The binder covered a two-part surface on a Crp/Fnr family transcriptional regulator from Sphingomonadaceae: an exposed strand and, beside it, a largely hydrophobic patch around the N-terminal helix. Every structure and binding outcome described here was computed, and none was measured.

Target sequence: MVGKLGAMIDLARHLTRVSQRHILNADEIAAIRALPDEVRIFPPRSTVIREGEVIDRSTLLLSGFMCRAKQLPNGKRHMAELHVSGDFIDLHSYTLKRLDHDIETLNSCQLAFVPHHRLQAMFEAFPRLARIYWFHTSLDAANHRHWVTSIAQAPALERIATLFCEMALRLEIVGLTREGSFDFPLTQTDLGDCLGLTPVHVNRILKTLRGRELAVFRNGRVDILDQAGLRDLAQFDPAYLYLEPEPL

Starting minibinder, 70 residues: QKAYVRISYAEYRELTDLFEKVLAEFAKKNGVTPKQIEEAFNAFVRFVAKHPDKVTEKAILKLFEEVAKN

Computed backbone of the complex, before any changes:
């Protein structure tokens, strides 16, 4: 796949993600490729969208990692979702117009900006794409429910193991894993903000995973040493990711 | 105020087409692994972020040469 860089840089990761479940025809692919009007490049730890801003454009993540972040009254931050390359970050802003959370970069990110009026025109011309992107927001809801259930009911070791299994699978789909390893530019504080854990507790769990030779998280990378063992520890069932093909 | 580099999508496509051209030419002479392609792409992204006006065929070739040495 050496000669398909255009597929790797342009909207190809997004199209690969959509094509995981849906079959797109050439006109639909062309319509999606015509959505962006601008690319912006942000440094790490930037706020791209602030809570409450009126929004007339949605963003596609071309490269990098981002999160949905909520500042809490107690001065802490919750990271409600992680975004990987290929994600349509705030498709939900198309209908909501304002978000109840921030959108932040975790490393250097390239974002394609999609005017909402172009989404509207595309959905009118291609009703099936409207249903496909409706599925996308339903998938967001399913992911949030899974994270809520994990935080509410799972032991800390299982929460971290589950997150690594999820990220490995999501990154594999868009071609960003290598030999069981992937970039994961989070800090231990960030992991705690995702999973309702203190950084000290996160550090203890990471030592346990390393000592059991299941996974190593170091220097912004995760190396999964024993995928089957890690999935078993997490009791990982990827059903909530809706990865099996089912045409709309 | 928040974005540090802003590029029209048309211009972005032109820059990525140029990157693909250099990759194809470099791969014919040197061979490249998927890992090297990813590293070169990441360097390209950082280069565009800092110096969008300096993205040339020669600059991209230098990125590939640096990745191939490491």
């Amino acid at each position: 796949m050496v000669g398909k860089l255009g597929a790797m840089i342009d909207l190809a990761r997004h199209l690969t993600r959509v094509s995981q479940r849906h079959i797109l025809n050439a006109d639909e692919i062309a319509a999606i490729r015509a959505l962006p009007d601008e690319v912006r490049i942000f440094p790490p730890r930037s706020t791209v969208i602030r809570e409450g801003e009126v929004i007339d454009r949605s963003t596609l993540l071309l490269s990098g990692f981002m999160c949905r972040a909520k500042q809490l009254p107690n001065g802490k931050r919750h990271m409600a979702e992680l975004h990987v390359s290929g994600d349509f970050i705030d498709l939900h802003s198309y209908t909501l117009k304002r978000l109840d959370h921030d959108i932040e970069t975790l490393n250097s990110c390239q974002l394609a900006f999609v005017p909402h009026h172009r989404l509207q025109a595309m959905f009118e011309a291609f009703p099936r794409l409207a249903r496909i992107y409706w599925f996308h927001t339903s998938l967001d809801a399913a992911n949030h429910r899974h994270w809520v259930t994990s935080i509410a009911q799972a032991p800390a070791l299982e929460r971290i193991a589950t997150l690594f299994c999820e990220m490995a699978l999501r990154l594999e789909i868009v071609g960003l894993t290598r030999e069981g390893s992937f970039d994961f530019p989070l800090t231990q504080t960030d992991l705690g903000d995702c999973l309702g854990l203190t950084p000290v507790h996160v550090n203890r769990i990471l030592k346990t995973l390393r000592g059991r030779e299941l996974a190593v998280f170091r220097n912004g990378r995760v190396d999964i040493l024993d995928q089957a063992g890690l999935r078993d520890l997490a009791q990982f069932d990827p059903a909530y990711l809706y990865l099996e093909p089912e045409p709309l | 105020q928040k974005a540090y580099v802003r590029i029209s999508y048309a211009e972005y496509r032109e820059l990525t087409d140029l990157f693909e051209k250099v990759l194809a030419e470099f791969a014919k002479k040197n061979g490249v692994t998927p890992k090297q392609i990813e590293e070169a792409f990441n360097a390209f992204v950082r280069f565009v972020a800092k110096h969008p006006d300096k993205v040339t065929e020669k600059a991209i070739l230098k990125l590939f040469e640096e990745v191939a040495k490491n």

The binder's strand paired with target V39 and I41 through backbone hydrogen bonds. Its first two helices lay against target V2, L5 and I9, while binder Y9 and R13 engaged target D10. Each variant was made from, and compared with, the best design so far, called the reference.

## Variant 1: K2H

Binder K2, in the N-terminal loop, only grazed target F42. For binding to the target, K2H was predicted to be neutral and was not kept. Histidine brushed target F42 and P43, so probably neither side chain engaged enough to matter.

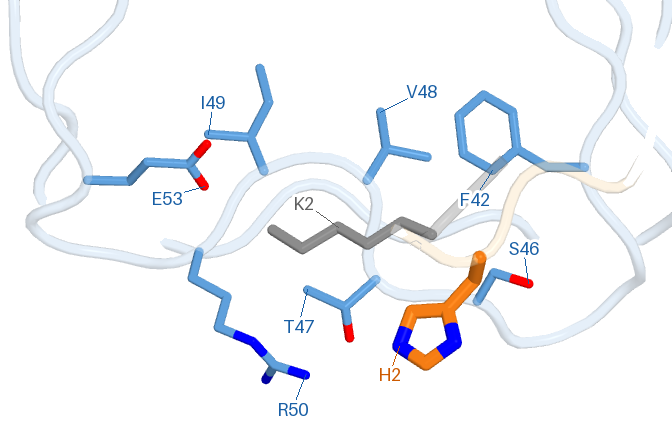
K2H near target F42, S46 and T47, with the old side chain gray, the new one orange and target residues blue. Dashes in these pictures mark polar contacts in a single prediction; the text counts only contacts that most of the models share.

## Variant 2: Y4S

On the binder's strand, Y4 rested against target F42 and P43 and shared a backbone hydrogen bond with target I41. Y4S left predicted affinity about the same, and the reference stood. Serine still touched target F42 and hydrogen-bonded to target R40, perhaps offsetting the packing lost here and at binder A3 and V5.

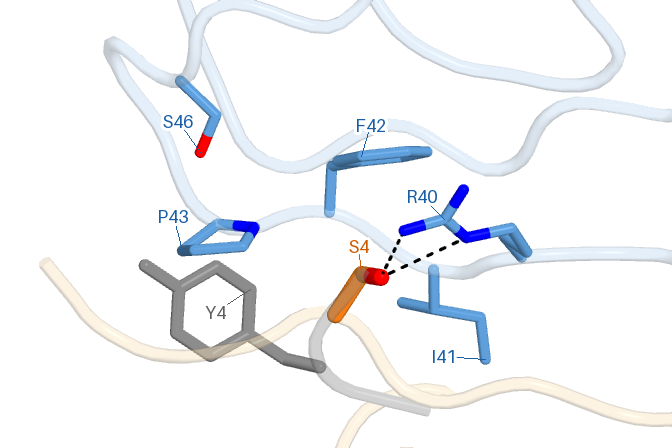
Y4S beside target R40, I41, F42 and P43.

## Variant 3: E38L

Binder E38, in the second helix, lightly touched target M8, L176 and R178. In the prediction, E38L appeared to compromise binding, so glutamate stayed. No reliable bound arrangement emerged, leaving the new contacts unknown. An acidic side chain may suit a site near basic target residues better than a hydrophobic one.

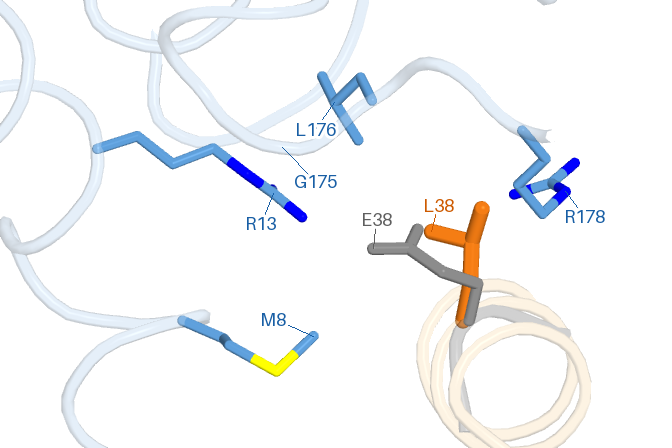
E38L overlaid on the reference pose, near target M8, L176 and R178.

## Variant 4: A3E/Y4D/R6Y

Binder A3 lay against target R40 and F42, binder Y4 covered target F42 and P43, and binder R6 formed a salt bridge with target E38. Computed affinity for A3E/Y4D/R6Y was lower, and the set was dropped. The variant could not be placed with confidence. Two new acids around an aromatic patch may have been costly to bury, but no single mutation could be blamed.

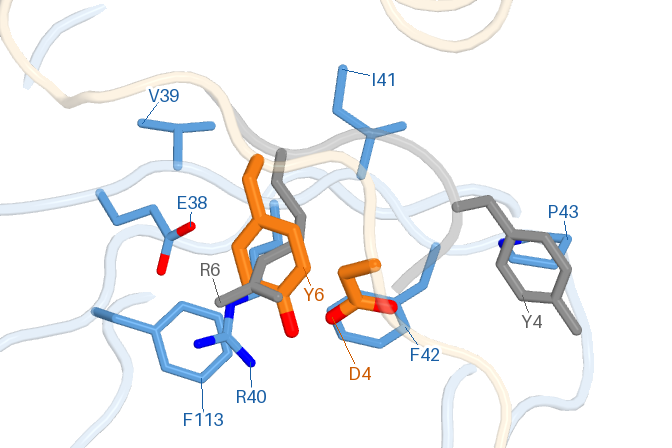
R6Y and Y4D superimposed on the reference pose, along target E38 through P43.

## Variant 5: R6S

Besides pairing with target E38, binder R6 pressed against the like-charged target R40. R6S was neutral for modelled binding and was not adopted. Serine hydrogen-bonded to target E38 and still met R40. Losing an attraction and a repulsion together plausibly left the balance even.

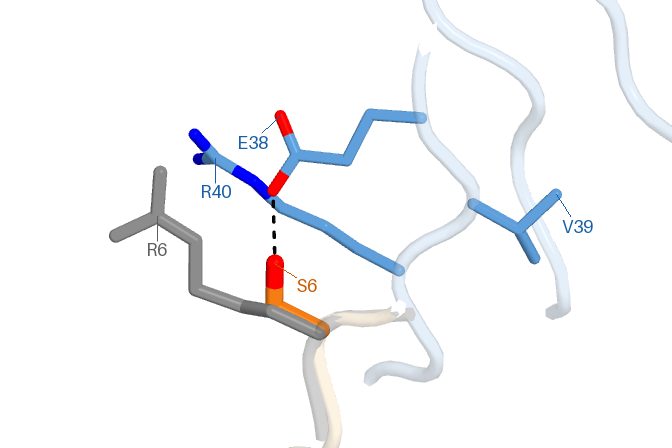
R6S opposite target E38, V39 and R40.

## Variant 6: R6T

R6T replaced the same arginine, next to target E38 and R40, with a branched residue common in strands. It kept expected affinity essentially unchanged, and arginine remained. Threonine touched both target residues without serine's hydrogen bond, suggesting that this position did not depend on a particular polar contact.

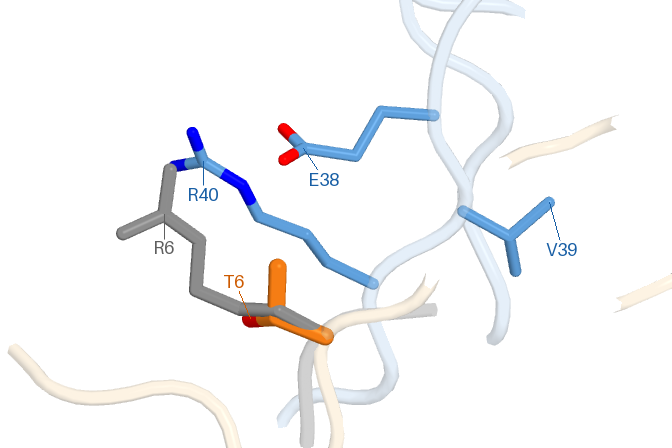
R6T facing target E38, V39 and R40.

## Variant 7: P34D

Binder P34, early in the second helix, had no lasting contact with the target. P34D appeared to boost predicted binding and became the reference. Aspartate made no steady contact either, and binder Y12 and F19 each lost an interaction with target I9, so the contacts did not explain the gain. One possibility is that a negative charge stabilized the helix's N-terminal end.

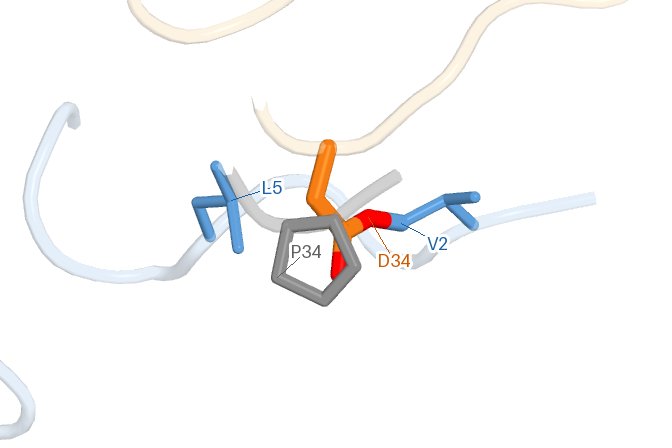
P34D shown with target V2 and L5.

## Variant 8: D34G

D34G removed that aspartate, which had no consistent partner on the target. Against the reference, modelled affinity was lower, and D34 was retained. Glycine merely skimmed target R178, and binder E20 lost contact with target I9. Glycine's flexibility may have loosened the helix, consistent with a structural role for this position.

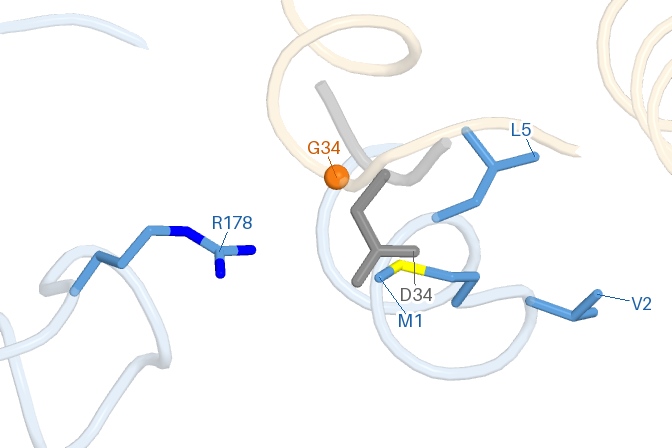
D34G shown with target M1, V2, L5 and R178.

## Variant 9: F41Y

In the reference, F41 of the binder's second helix leaned on target M8. For predicted binding, F41Y was strongly beneficial, and it was carried forward. Tyrosine reached both target M8 and I9. Farther away, binder Q1 settled against target S46 and paired with the backbone of T47, while binder Y12 traded a hydrogen bond to target Q110 for one to the backbone of target D10. No hydrogen bond to the target appeared for the added hydroxyl, so it may have helped by shifting how the binder sat.

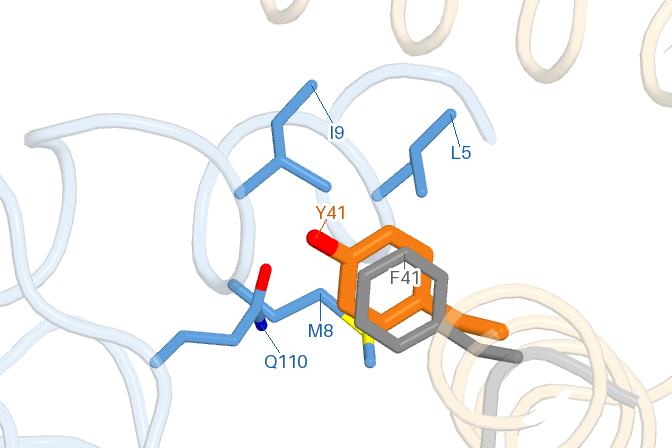
F41Y among target L5, M8, I9 and Q110.

## Variant 10: A3F/K35W/V45F

Binder A3 contacted target R40 and F42, binder K35 grazed target R178, and binder V45 met target I41 and Q110. A3F/K35W/V45F sharply lowered computed affinity and was discarded. The aromatic replacements kept the same partners, but binder Q1 lost its hold on target S46 and T47. Their combined bulk may have disturbed the fit, though the individual effects could not be separated.

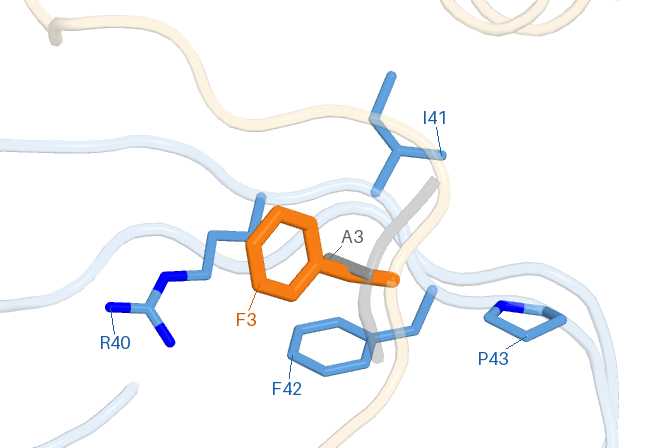
A3F beside target R40, I41, F42 and P43.

## Variant 11: Y41M

Y41M exchanged the binder ring lying on target M8 and I9 for a flexible chain. In the model it appeared to compromise binding severely, so tyrosine stayed. Methionine touched target L5, M8 and I9, yet binder Y9 and Y12 lost their hydrogen bonds to target D10. Since phenylalanine also fell well short of tyrosine, hydrophobic contact alone seemed insufficient here.

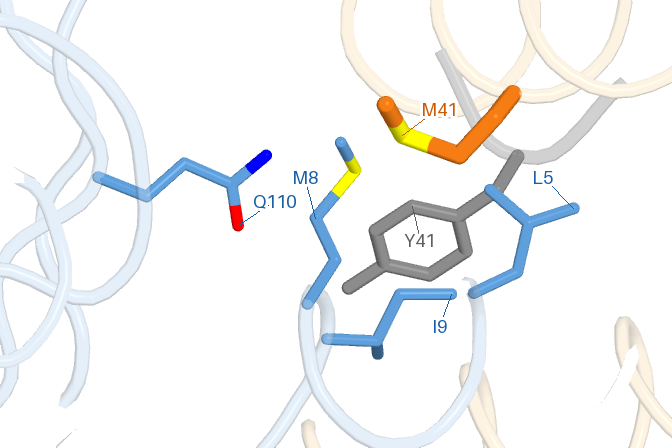
Y41M among target L5, M8, I9 and Q110.

## Variant 12: Q1S/I7L/V45I

Binder Q1 lay along target S46 and T47, binder I7 paired with the backbone of target V39, and binder V45 touched target I41 and Q110. Predicted affinity for Q1S/I7L/V45I was higher, making it the new reference. Serine preserved glutamine's contacts and added a hydrogen bond to the backbone of target T47. Leucine maintained the strand pairing, and isoleucine retained only target Q110. The extra bond may have secured the binder's N-terminus, but the gain belonged to the set as a whole.

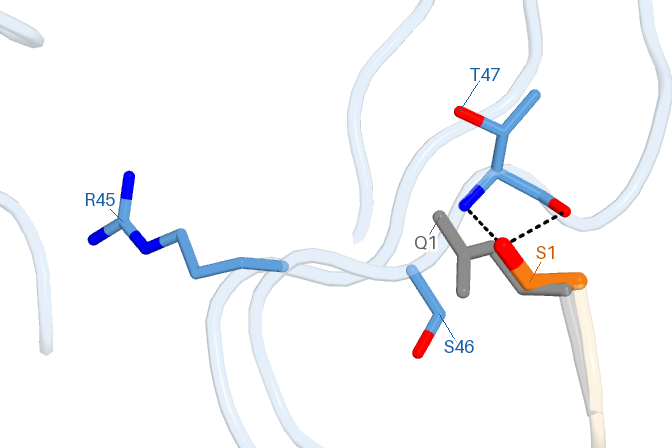
Q1S next to target R45, S46 and T47.

## Variant 13: K2G/E38I/I45Y

Binder K2 brushed target F42 and P43, and binder I45 rested on target Q110. Binder E38 now lay against target M8 and formed a salt bridge with target K4. K2G/E38I/I45Y was highly detrimental to modelled binding and was set aside. It gave no trustworthy pose from which to read contacts. Isoleucine cannot form that salt bridge, and the result echoed E38L, although either accompanying mutation could have contributed.

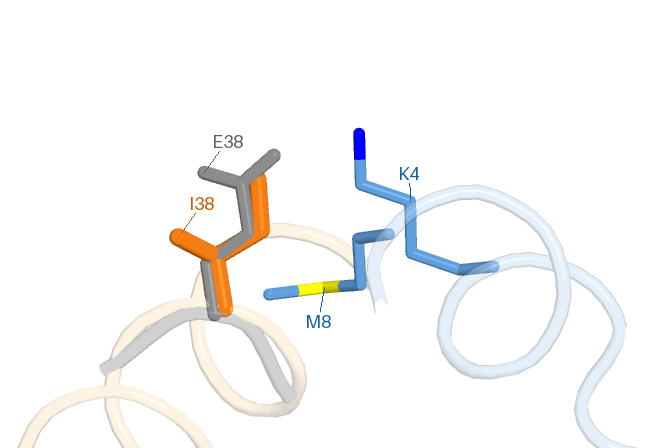
E38I placed on the reference pose, beside target K4 and M8.

## Variant 14: I37M

Binder I37, in the second helix, nestled against target V2, K4 and L5. I37M greatly reduced expected affinity and was not kept. Methionine still met target K4 and L5 but exchanged V2 for M1 and M8. At the far end of the interface, binder S1 lost its backbone pairing with target T47, and binder A3 left target R40 and F42. The compact, branched isoleucine probably seated the helix better than a longer chain could.

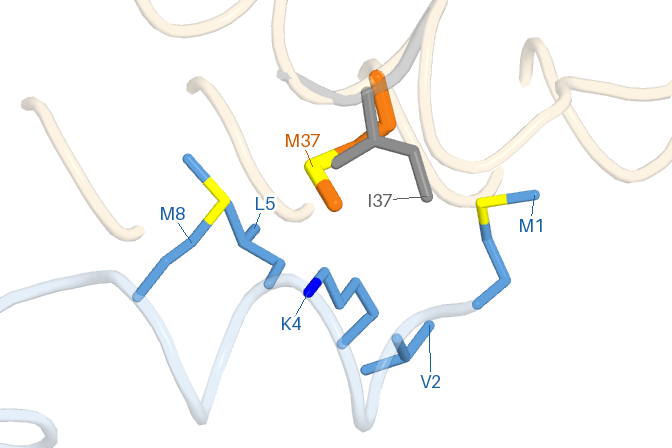
I37M against target M1, V2, K4, L5 and M8.

## Variant 15: S8K

Binder S8, at the end of the strand, made only glancing contact with target D37 and E38. S8K appeared to weaken predicted binding substantially, and the reference held. Despite its complementary charge, lysine formed no salt bridge with either acid. Binder Y9 lost its contacts with target D10, and binder S1 its backbone pairing with target T47. Serine may have supported the turn from strand into helix, a role lysine fills poorly.

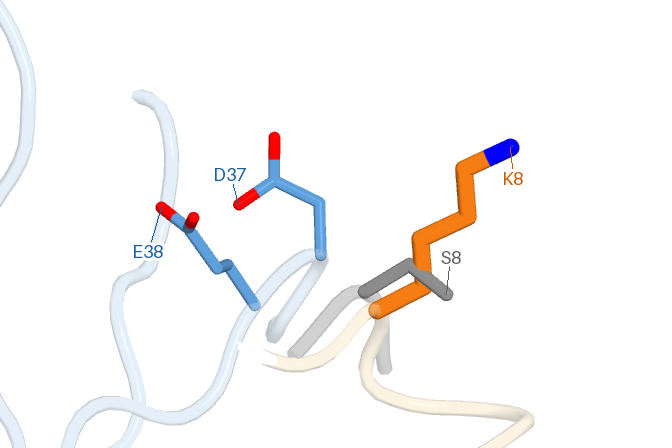
S8K near target D37 and E38.

## What the predictions favored

The best design was variant 12, which carried Q1S/I7L/P34D/F41Y/V45I and was predicted to bind far better than the start, with a confidently modelled interface.

Final sequence: SKAYVRLSYAEYRELTDLFEKVLAEFAKKNGVTDKQIEEAYNAFIRFVAKHPDKVTEKAILKLFEEVAKN

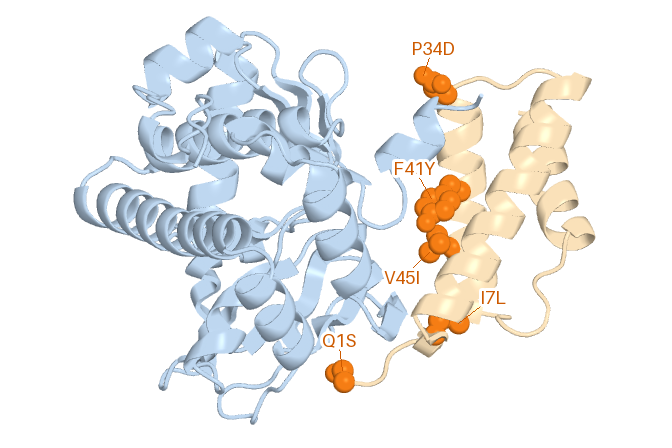
The final complex, with the target pale blue, the binder pale orange and side chains that differ from the start as orange spheres.

The predictions favored a binder whose strand, at positions 4 to 7, paired with target V39 and I41, while its Y9, Y12 and R13 gathered around target D10. Over the target's N-terminal helix, they strongly preferred tyrosine at binder position 41 and branched isoleucine at 37. Acidic residues did best at binder positions 34 and 38, both of which ended up against target K4. Binder S1, L7 and I45 were favored as a group, and positions 2, 4 and 6 tolerated the single substitutions tried.

The predictions argued against methionine at binder position 37 or 41, glycine at 34, leucine at 38 and lysine at 8. They also disfavored aromatic residues placed together at 3, 35 and 45, as well as the combinations A3E/Y4D/R6Y and K2G/E38I/I45Y. Touching more target residues at one position was not enough when contacts elsewhere, particularly with target D10 or T47, gave way.